User: The target is a tail protein from a viral metagenome, possibly a single domain.

Target: MATLKAANVTKYDAGGSGDNIVADGFIKTVEKVWIDSYAITAAIPSSSSLLIGRVPANKKITDIVVYMPVISAAGTATTVYCGTGATTSTSQYFGILQNEAGVAAQTNTFDGGTTATIRLAANDTNKMQALGSDTGIYITISPATTITGGTIRSIVKYT

Starting minibinder: SYIPTKDDYEFMRLVEREVFMQYESEEDLRDLFYYLEYLGKNSDDPFFRAFFFYNVDYLRGLGYEFETSLHQ

Computed backbone of the complex, before any changes:
């Protein structure tokens, strides 16, 4: 089990002064976004969490969309949980990201041997609820990955 | 120099659909443009520089040309 950080989160956390990757809060008529990436340079252990964005206190998540590269052998049923932390009690706050491609309805798994676009379930009940504090947005991947060289890319939308 | 992969272009199109198509005003598009410029200048992932120029071209096709100091 590992906790990993996407590239722009890493830069944001390291650079205290002058480095603001989060969109300016002056965008008053549209959702704000955090766009990020994680290059897979080593196999990711099962149930490892990836921090894909940071959201200021009192904001509401409206959507989370993740583009998954090929991460495993073809036919590997893969689940990606989304939440507010890397622990058992926090990693599933937004449930399971649903595969939108190749299916008539959202599904809880996708083939880790394919690229996939996954997103918050349409019926998720925790989106649009204010997050009480500055909040990290995490995805948690199961099972362990076996293919390197791809990049996970993500969009966190909040208001 | 970074050369976007097939997956990168798929993500660029995803961002176009999920983000750019939701913005309706020039002011909102300008704010997004400068966020992407900031990422292109400051991210450790070289993808974001290529991504910025992809979106410069996208915005030009819509009739928008915002000022930038970042060059290919």
């Amino acid at each position: 089990m590992a906790t990993l950080k996407a590239a722009n989160v890493t830069k944001y956390d390291a650079g205290g002064s002058g480095d603001n990757i989060v969109a300016d809060g002056f965008i008053k008529t549209v959702e704000k976004v955090w766009i990020d990436s994680y290059a897979i340079t080593a196999a990711i252990p099962s149930s490892s969490s990836l921090l894909i964005g940071r959201v200021p206190a009192n904001k509401k998540i409206t959507d989370i969309v993740v583009y998954m590269p090929v991460i495993s052998a073809a036919g590997t049923a893969t689940t990606v949980y989304c939440g507010t932390g890397a622990t058992t009690s926090t990693s599933q706050y937004f449930g399971i990201l649903q595969n939108e491609a190749g299916v008539a309805a959202q599904t809880n798994t996708f083939d880790g041997g394919t690229t996939a676009t996954i997103r918050l379930a349409a019926n998720d009940t925790n989106k649009m609820q204010a997050l009480g504090s500055d909040t990290g947005i995490y995805i948690t991947i199961s099972p362990a990955t076996t293919i390197t060289g791809g990049t996970i890319r993500s969009i966190v939308k909040y208001t | 120099s970074y050369i976007p992969t097939k997956d990168d272009y798929e993500f660029m199109r995803l961002v176009e659909r999920e983000v750019f198509m939701q913005y309706e005003s020039e002011e909102d598009l300008r704010d997004l443009f400068y966020y992407l410029e900031y990422l292109g200048k400051n991210s450790d992932d070289p993808f974001f520089r290529a991504f910025f120029f992809y979106n410069v071209d996208y915005l030009r096709g819509l009739g928008y040309e915002f000022e930038t100091s970042l060059h290919q």

All structures and binding effects here come from computation, not measurement.

The first mutant changes binder Glu10 to Trp and Glu18 to Phe, both in helix 1. Glu10 rests against target Tyr67, while Glu18 forms salt bridges with target Arg119 and Lys157. What happens?

Reply: It is predicted to bind far worse than the start and has no reliable placement on the target. Losing the salt bridges may contribute, as may the bulk of Trp10.

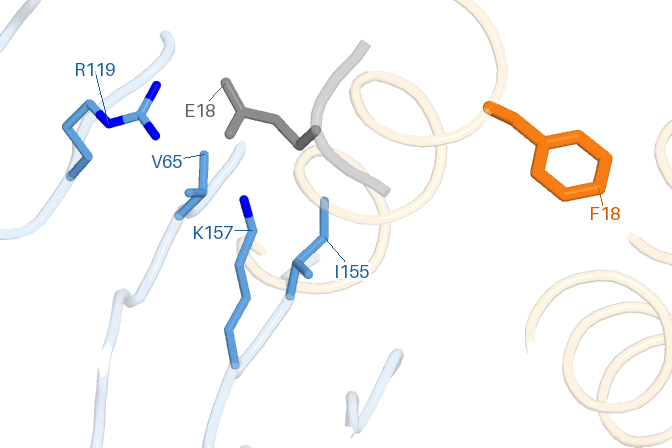
Glu18 to Phe, overlaid on the earlier pose near target Arg119 and Lys157, with the old side chain gray, the new orange and target residues blue. These views use one predicted model apiece and draw its polar contacts as dashes; the text follows the consensus of the predictions, so the two can differ.

User: What about binder Leu14 to Gln and Leu39 to Met? Leu14 lies against target Val65, Tyr67 and Thr117; Leu39, in helix 2, grazes target Asn8 and Ile35.

Reply: Predicted affinity is far lower than the start's, and the binding mode is uncertain. Polar glutamine probably suits Leu14's largely hydrophobic patch poorly.

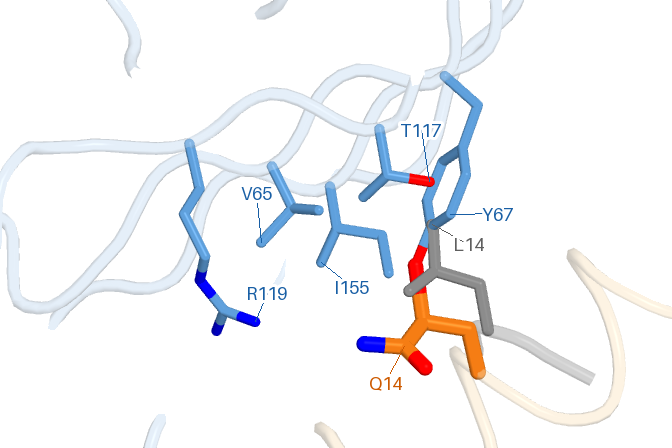
Leu14 to Gln beside target Val65, Tyr67 and Thr117.

User: And binder Phe11 to Ile with Leu14 to Trp? Phe11, in helix 1, nestles among target Ile35, Tyr67, Arg153, Ser154 and Ile155.

Reply: This mutant greatly underperforms the start in silico, with no dependable pose. Isoleucine may underfill the ring's space, while tryptophan may crowd the neighboring patch.

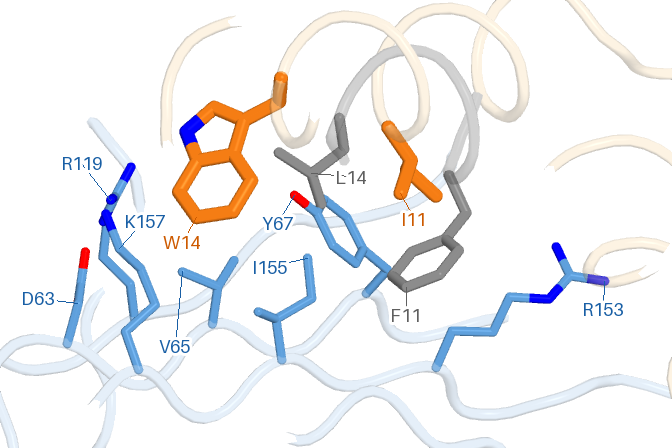
Phe11 to Ile and Leu14 to Trp near target Val65, Tyr67 and Ile155.

User: Next are binder Asp45 to Lys and Phe48 to Met. Loop residue Asp45 hydrogen-bonds to target Ser37 and pairs with Arg153. Phe48, in helix 3, contacts target Asn8, Ile35, Asp36 and Ser37.

Reply: It is a far poorer predicted binder than the start, and its position is unresolved. Lysine could repel target Arg153, and methionine lacks phenylalanine's flat packing surface.

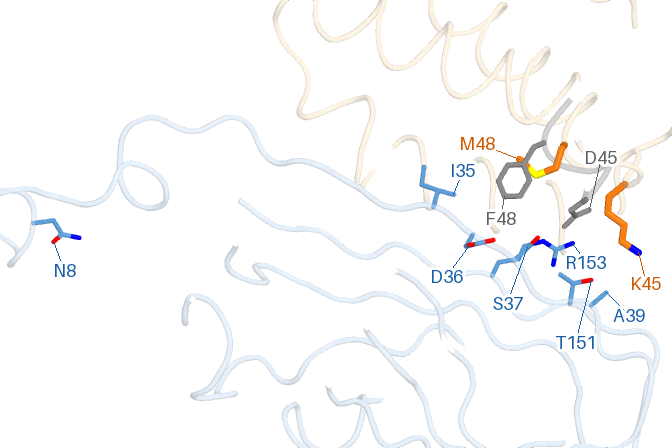
Asp45 to Lys and Phe48 to Met near target Ile35, Ser37 and Arg153.

User: What of binder Met21 to Glu, in helix 1, and Glu67 to Lys, in a loop? Neither original residue consistently touches the target.

Reply: The mutant outperforms the start in silico and becomes the best design so far, so both mutations carry forward. Neither new residue holds a target contact. Elsewhere, binder Leu39 settles against target Asn8, and binder Arg17 loses its salt bridge to target Glu100. These shifts do not clearly explain the gain.

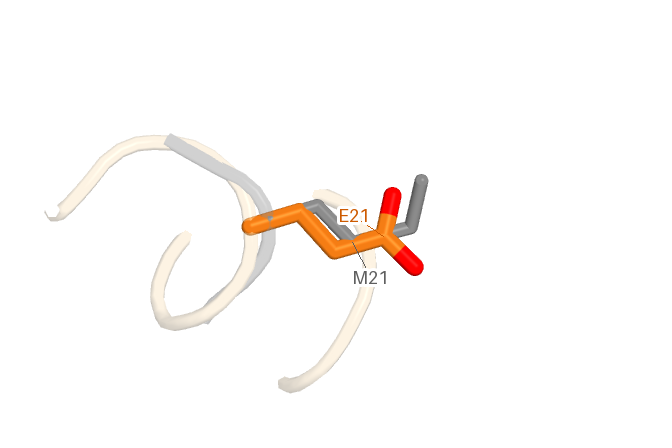
Met21 to Glu, with no target residue close enough to draw.

User: On that background, what about binder Glu18 to Asp and Phe48 to Ile? Glu18 pairs with target Arg119 and Lys157, and Phe48 covers the target strand around Ile35.

Reply: Predicted affinity falls far below that of the best design so far, and no trustworthy pose emerges. Aspartate keeps the charge but may lack the reach, and branched isoleucine may fit the strand poorly.

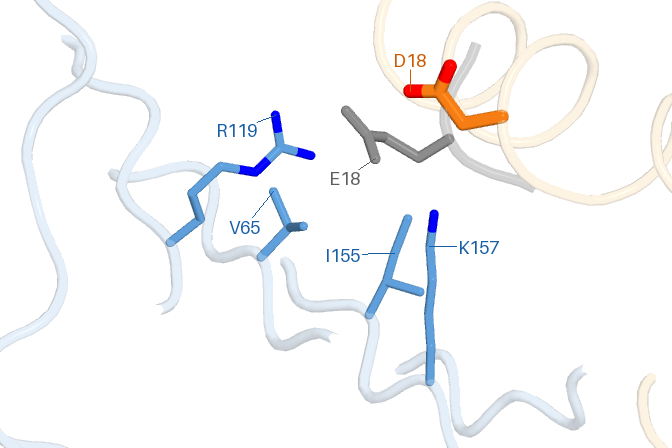
Glu18 to Asp near target Arg119 and Lys157.

User: How about binder Phe11 to Leu and Asp28 to Ser? Phe11 fills the site around target Ile155; Asp28, in helix 2, touches target Val30.

Reply: The pair is predicted to bind far worse, without a settled pose. Hydrophobicity alone may be insufficient at position 11, though Ser28 could share the blame.

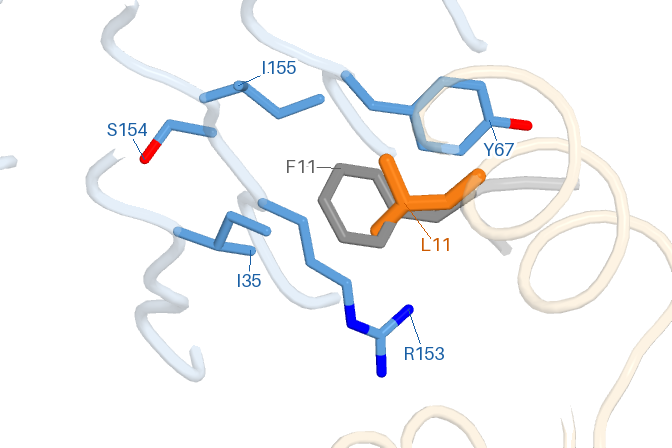
Phe11 to Leu among target Ile35, Tyr67 and Ile155.

User: And binder Glu10 to Asp with Leu39 to Phe? Glu10 touches and hydrogen-bonds to target Tyr67, while Leu39 meets target Asn8.

Reply: It underperforms by a wide margin in silico. Asp10 keeps both interactions, but Phe39 lies against target Trp34 instead. Binder Tyr35 loses its hydrogen bond to the target Ile35 backbone and its contact with target Asn20, suggesting that the larger residue nudges helix 2.

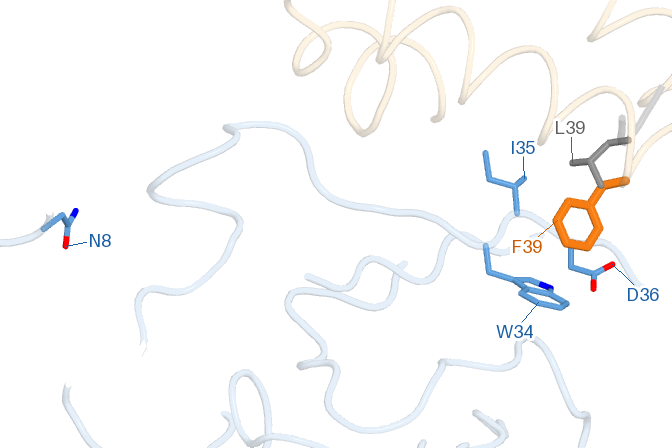
Leu39 to Phe near target Asn8, Trp34 and Ile35.

User: What about binder Phe11 to Asp and Phe48 to Leu? Both rings contact target Ile35 and its surroundings.

Reply: This is a much poorer predicted binder, with no credible docking arrangement. Burying a charge beside target Ile35 and Ile155 is probably costly, and Leu48 offers less packing surface.

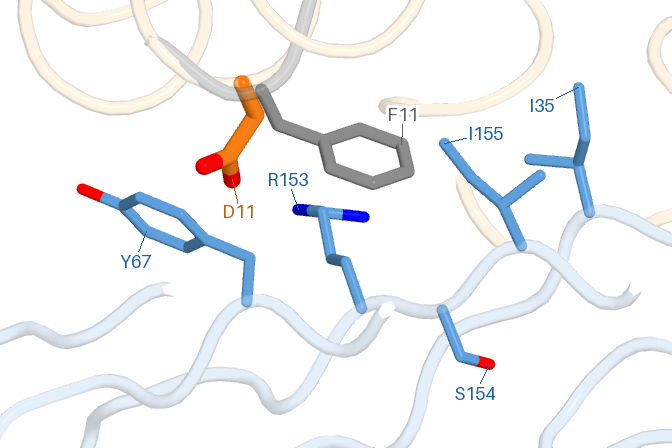
Phe11 to Asp, overlaid on the earlier pose near target Ile35, Arg153 and Ile155.

User: Next come binder Tyr2 to His and Asp31 to Leu. Loop residue Tyr2 brushes target Arg153; Asp31, in helix 2, contacts target Val22.

Reply: Predicted affinity is lower. His2 makes no lasting contact, and Leu31 meets target Phe26. Among other shifts, binder Asp28 leaves target Val30 and binder Phe48 leaves target Asn8, so the new packing may not repay what is lost.

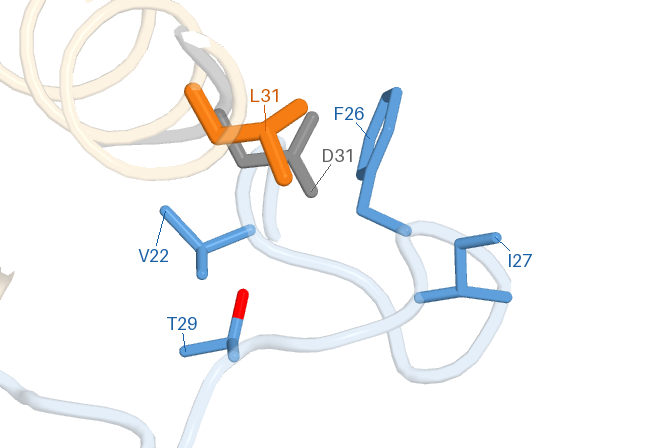
Asp31 to Leu near target Val22 and Phe26.

User: What about binder Leu29 to Tyr, in helix 2, and Ala50 to Pro, in helix 3? Neither has a stable target contact.

Reply: This mutant is predicted to bind better and becomes the best design so far, keeping both mutations. The new residues also stay off the interface, while binder Phe51 gains contact with target Ile35 and binder Tyr35 loses target Asn20. Altered helix packing is a possible cause, but neither mutation can be credited alone.

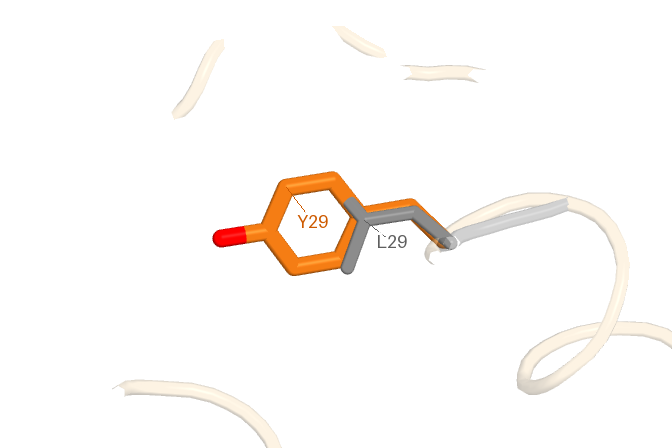
Leu29 to Tyr, with no target residue within drawing range.

User: And binder Gly40 to Ala, in helix 2, with Asn55 to Ala, in helix 3? These also lack persistent target contacts.

Reply: Predicted affinity is higher, so both join the best design so far. Neither alanine engages the target, and binder Phe48 and Phe51 lose their packing against target Ser37 and Ile35, respectively. The contacts do not explain the gain, though alanine's preference for helices may steady the fold.

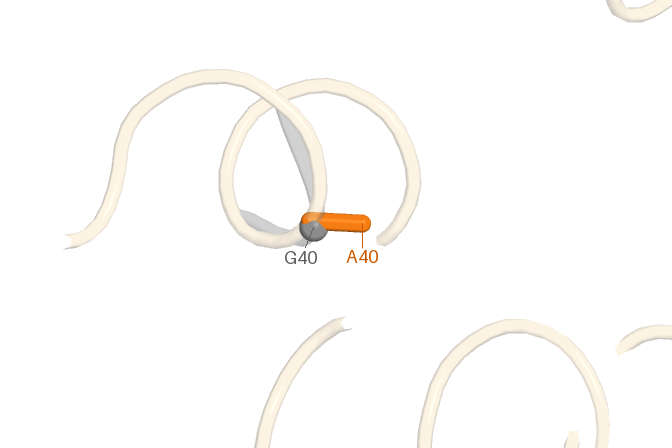
Gly40 to Ala, with no target residue near enough to show.

User: What of binder Glu18 to Trp and Tyr23 to Ile? Glu18 bridges target Arg119 and Lys157. Loop residue Tyr23 touches target Val30 and hydrogen-bonds to the target Glu31 backbone.

Reply: It is a far poorer predicted binder. Trp18 lies against target Val65 and Arg119 and keeps a backbone hydrogen bond with Lys157, but the salt bridges vanish, and Ile23 disengages. Added packing apparently cannot replace those interactions.

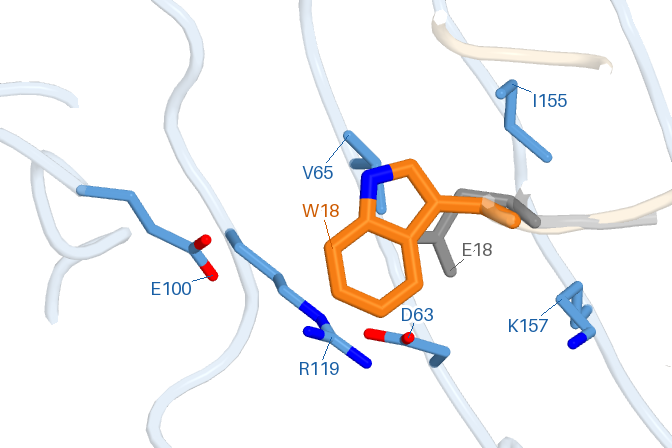
Glu18 to Trp near target Val65, Arg119 and Lys157.

User: How about binder Asp8 to Met and Phe47 to Met? Asp8, in helix 1, forms a salt bridge with target Arg153, which Phe47 leans against from helix 3.

Reply: The mutant underperforms heavily in silico. Met47 still contacts target Arg153, but Met8 only skims it, and binder Phe48 loses target Asn8 and Asp36. The arginine probably prefers an acidic partner, an aromatic face, or both.

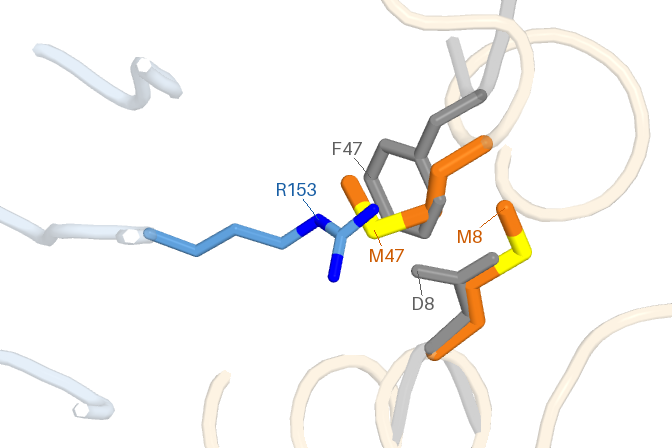
Asp8 to Met and Phe47 to Met around target Arg153.

User: And binder Glu10 to Leu with Leu36 to Asp? Glu10 hydrogen-bonds to target Tyr67; Leu36, in helix 2, just reaches target Ile35.

Reply: Predicted affinity is much lower. Leu10 touches target Tyr67 without the hydrogen bond, Asp36 remains marginal, and binder Arg17 loses its salt bridge to target Glu100. Aspartate may also destabilize helix 2.

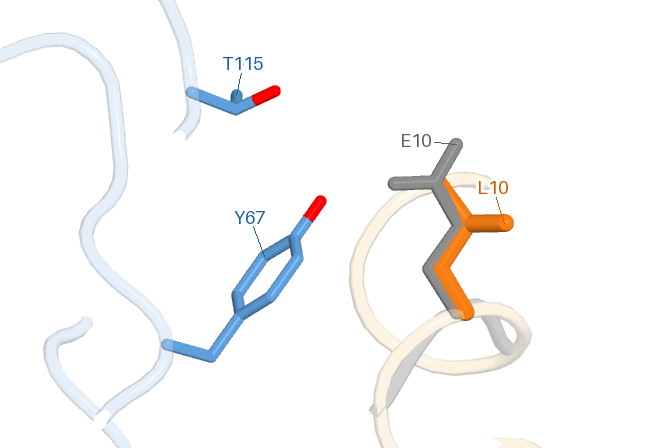
Glu10 to Leu near target Tyr67 and Thr115.

User: What about binder Phe11 to Val and Asp31 to Asn? Phe11 occupies its site around target Ile155, while Asp31 now has no regular target partner.

Reply: It is predicted to bind worse. Val11 retains target Tyr67 and Arg153 but loses Ile35, Ser154 and Ile155, and Asn31 stays unengaged. Valine seems too small to span the site.

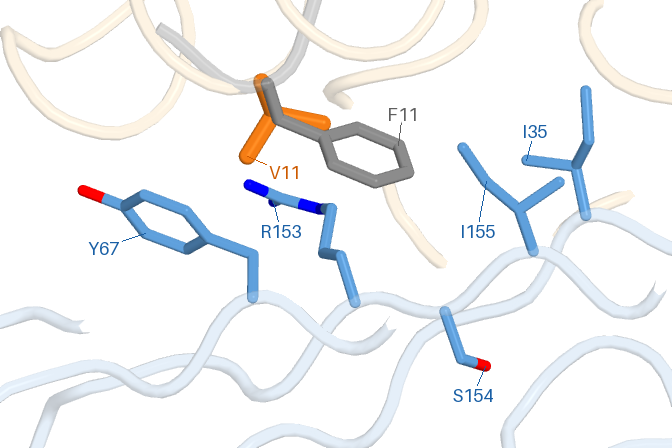
Phe11 to Val among target Ile35, Tyr67, Arg153 and Ile155.

User: And binder Ala40 back to Gly, with Phe51 to Leu? Ala40 sits off the interface, and Phe51, in helix 3, grazes target Ile35.

Reply: Predicted affinity is essentially unchanged, so neither mutation is kept. Gly40 stays clear of the target, and Leu51 is similarly peripheral. This hints that Ala55 matters more than Ala40, though no mutant isolates either.

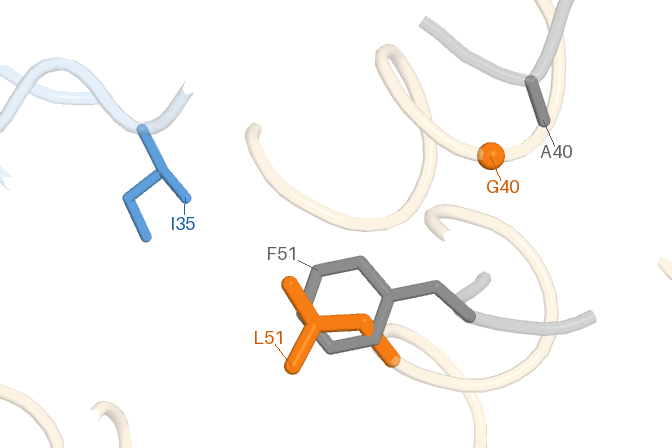
Ala40 to Gly and Phe51 to Leu, with target Ile35.

User: Which design is best overall?

Reply: It carries Met21 to Glu, Leu29 to Tyr, Gly40 to Ala, Ala50 to Pro, Asn55 to Ala and Glu67 to Lys. It is a far better predicted binder than the start, with a confidently modelled interface.

Sequence: SYIPTKDDYEFMRLVEREVFEQYESEEDYRDLFYYLEYLAKNSDDPFFRPFFFYAVDYLRGLGYEFKTSLHQ

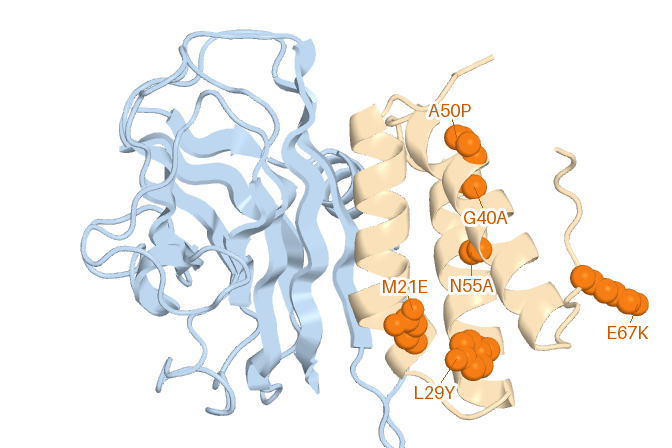
The final complex, with the target pale blue, the binder pale orange and side chains that differ from the start as orange spheres.

User: What does this target want from a binder?

Reply: The predictions favor hydrophobic packing across the target's strands: aromatic binder Phe11 between target Ile35, Tyr67 and Ile155, medium-sized binder Leu14 by target Val65, and the rings of binder Tyr35 and Phe48 over target Ile35.

Around these, they favor acids facing basic residues: binder Glu18 for target Arg119 and Lys157, and binder Asp8 and Asp45 for target Arg153, which binder Phe47 also covers. Binder Glu10 and Tyr23 add hydrogen bonds.

They disfavor replacing the central rings, removing those acids, or adding bulk at binder positions 14 and 39, although paired mutations leave individual effects uncertain. All the predicted gains come from keeping the contact residues and changing positions outside the interface.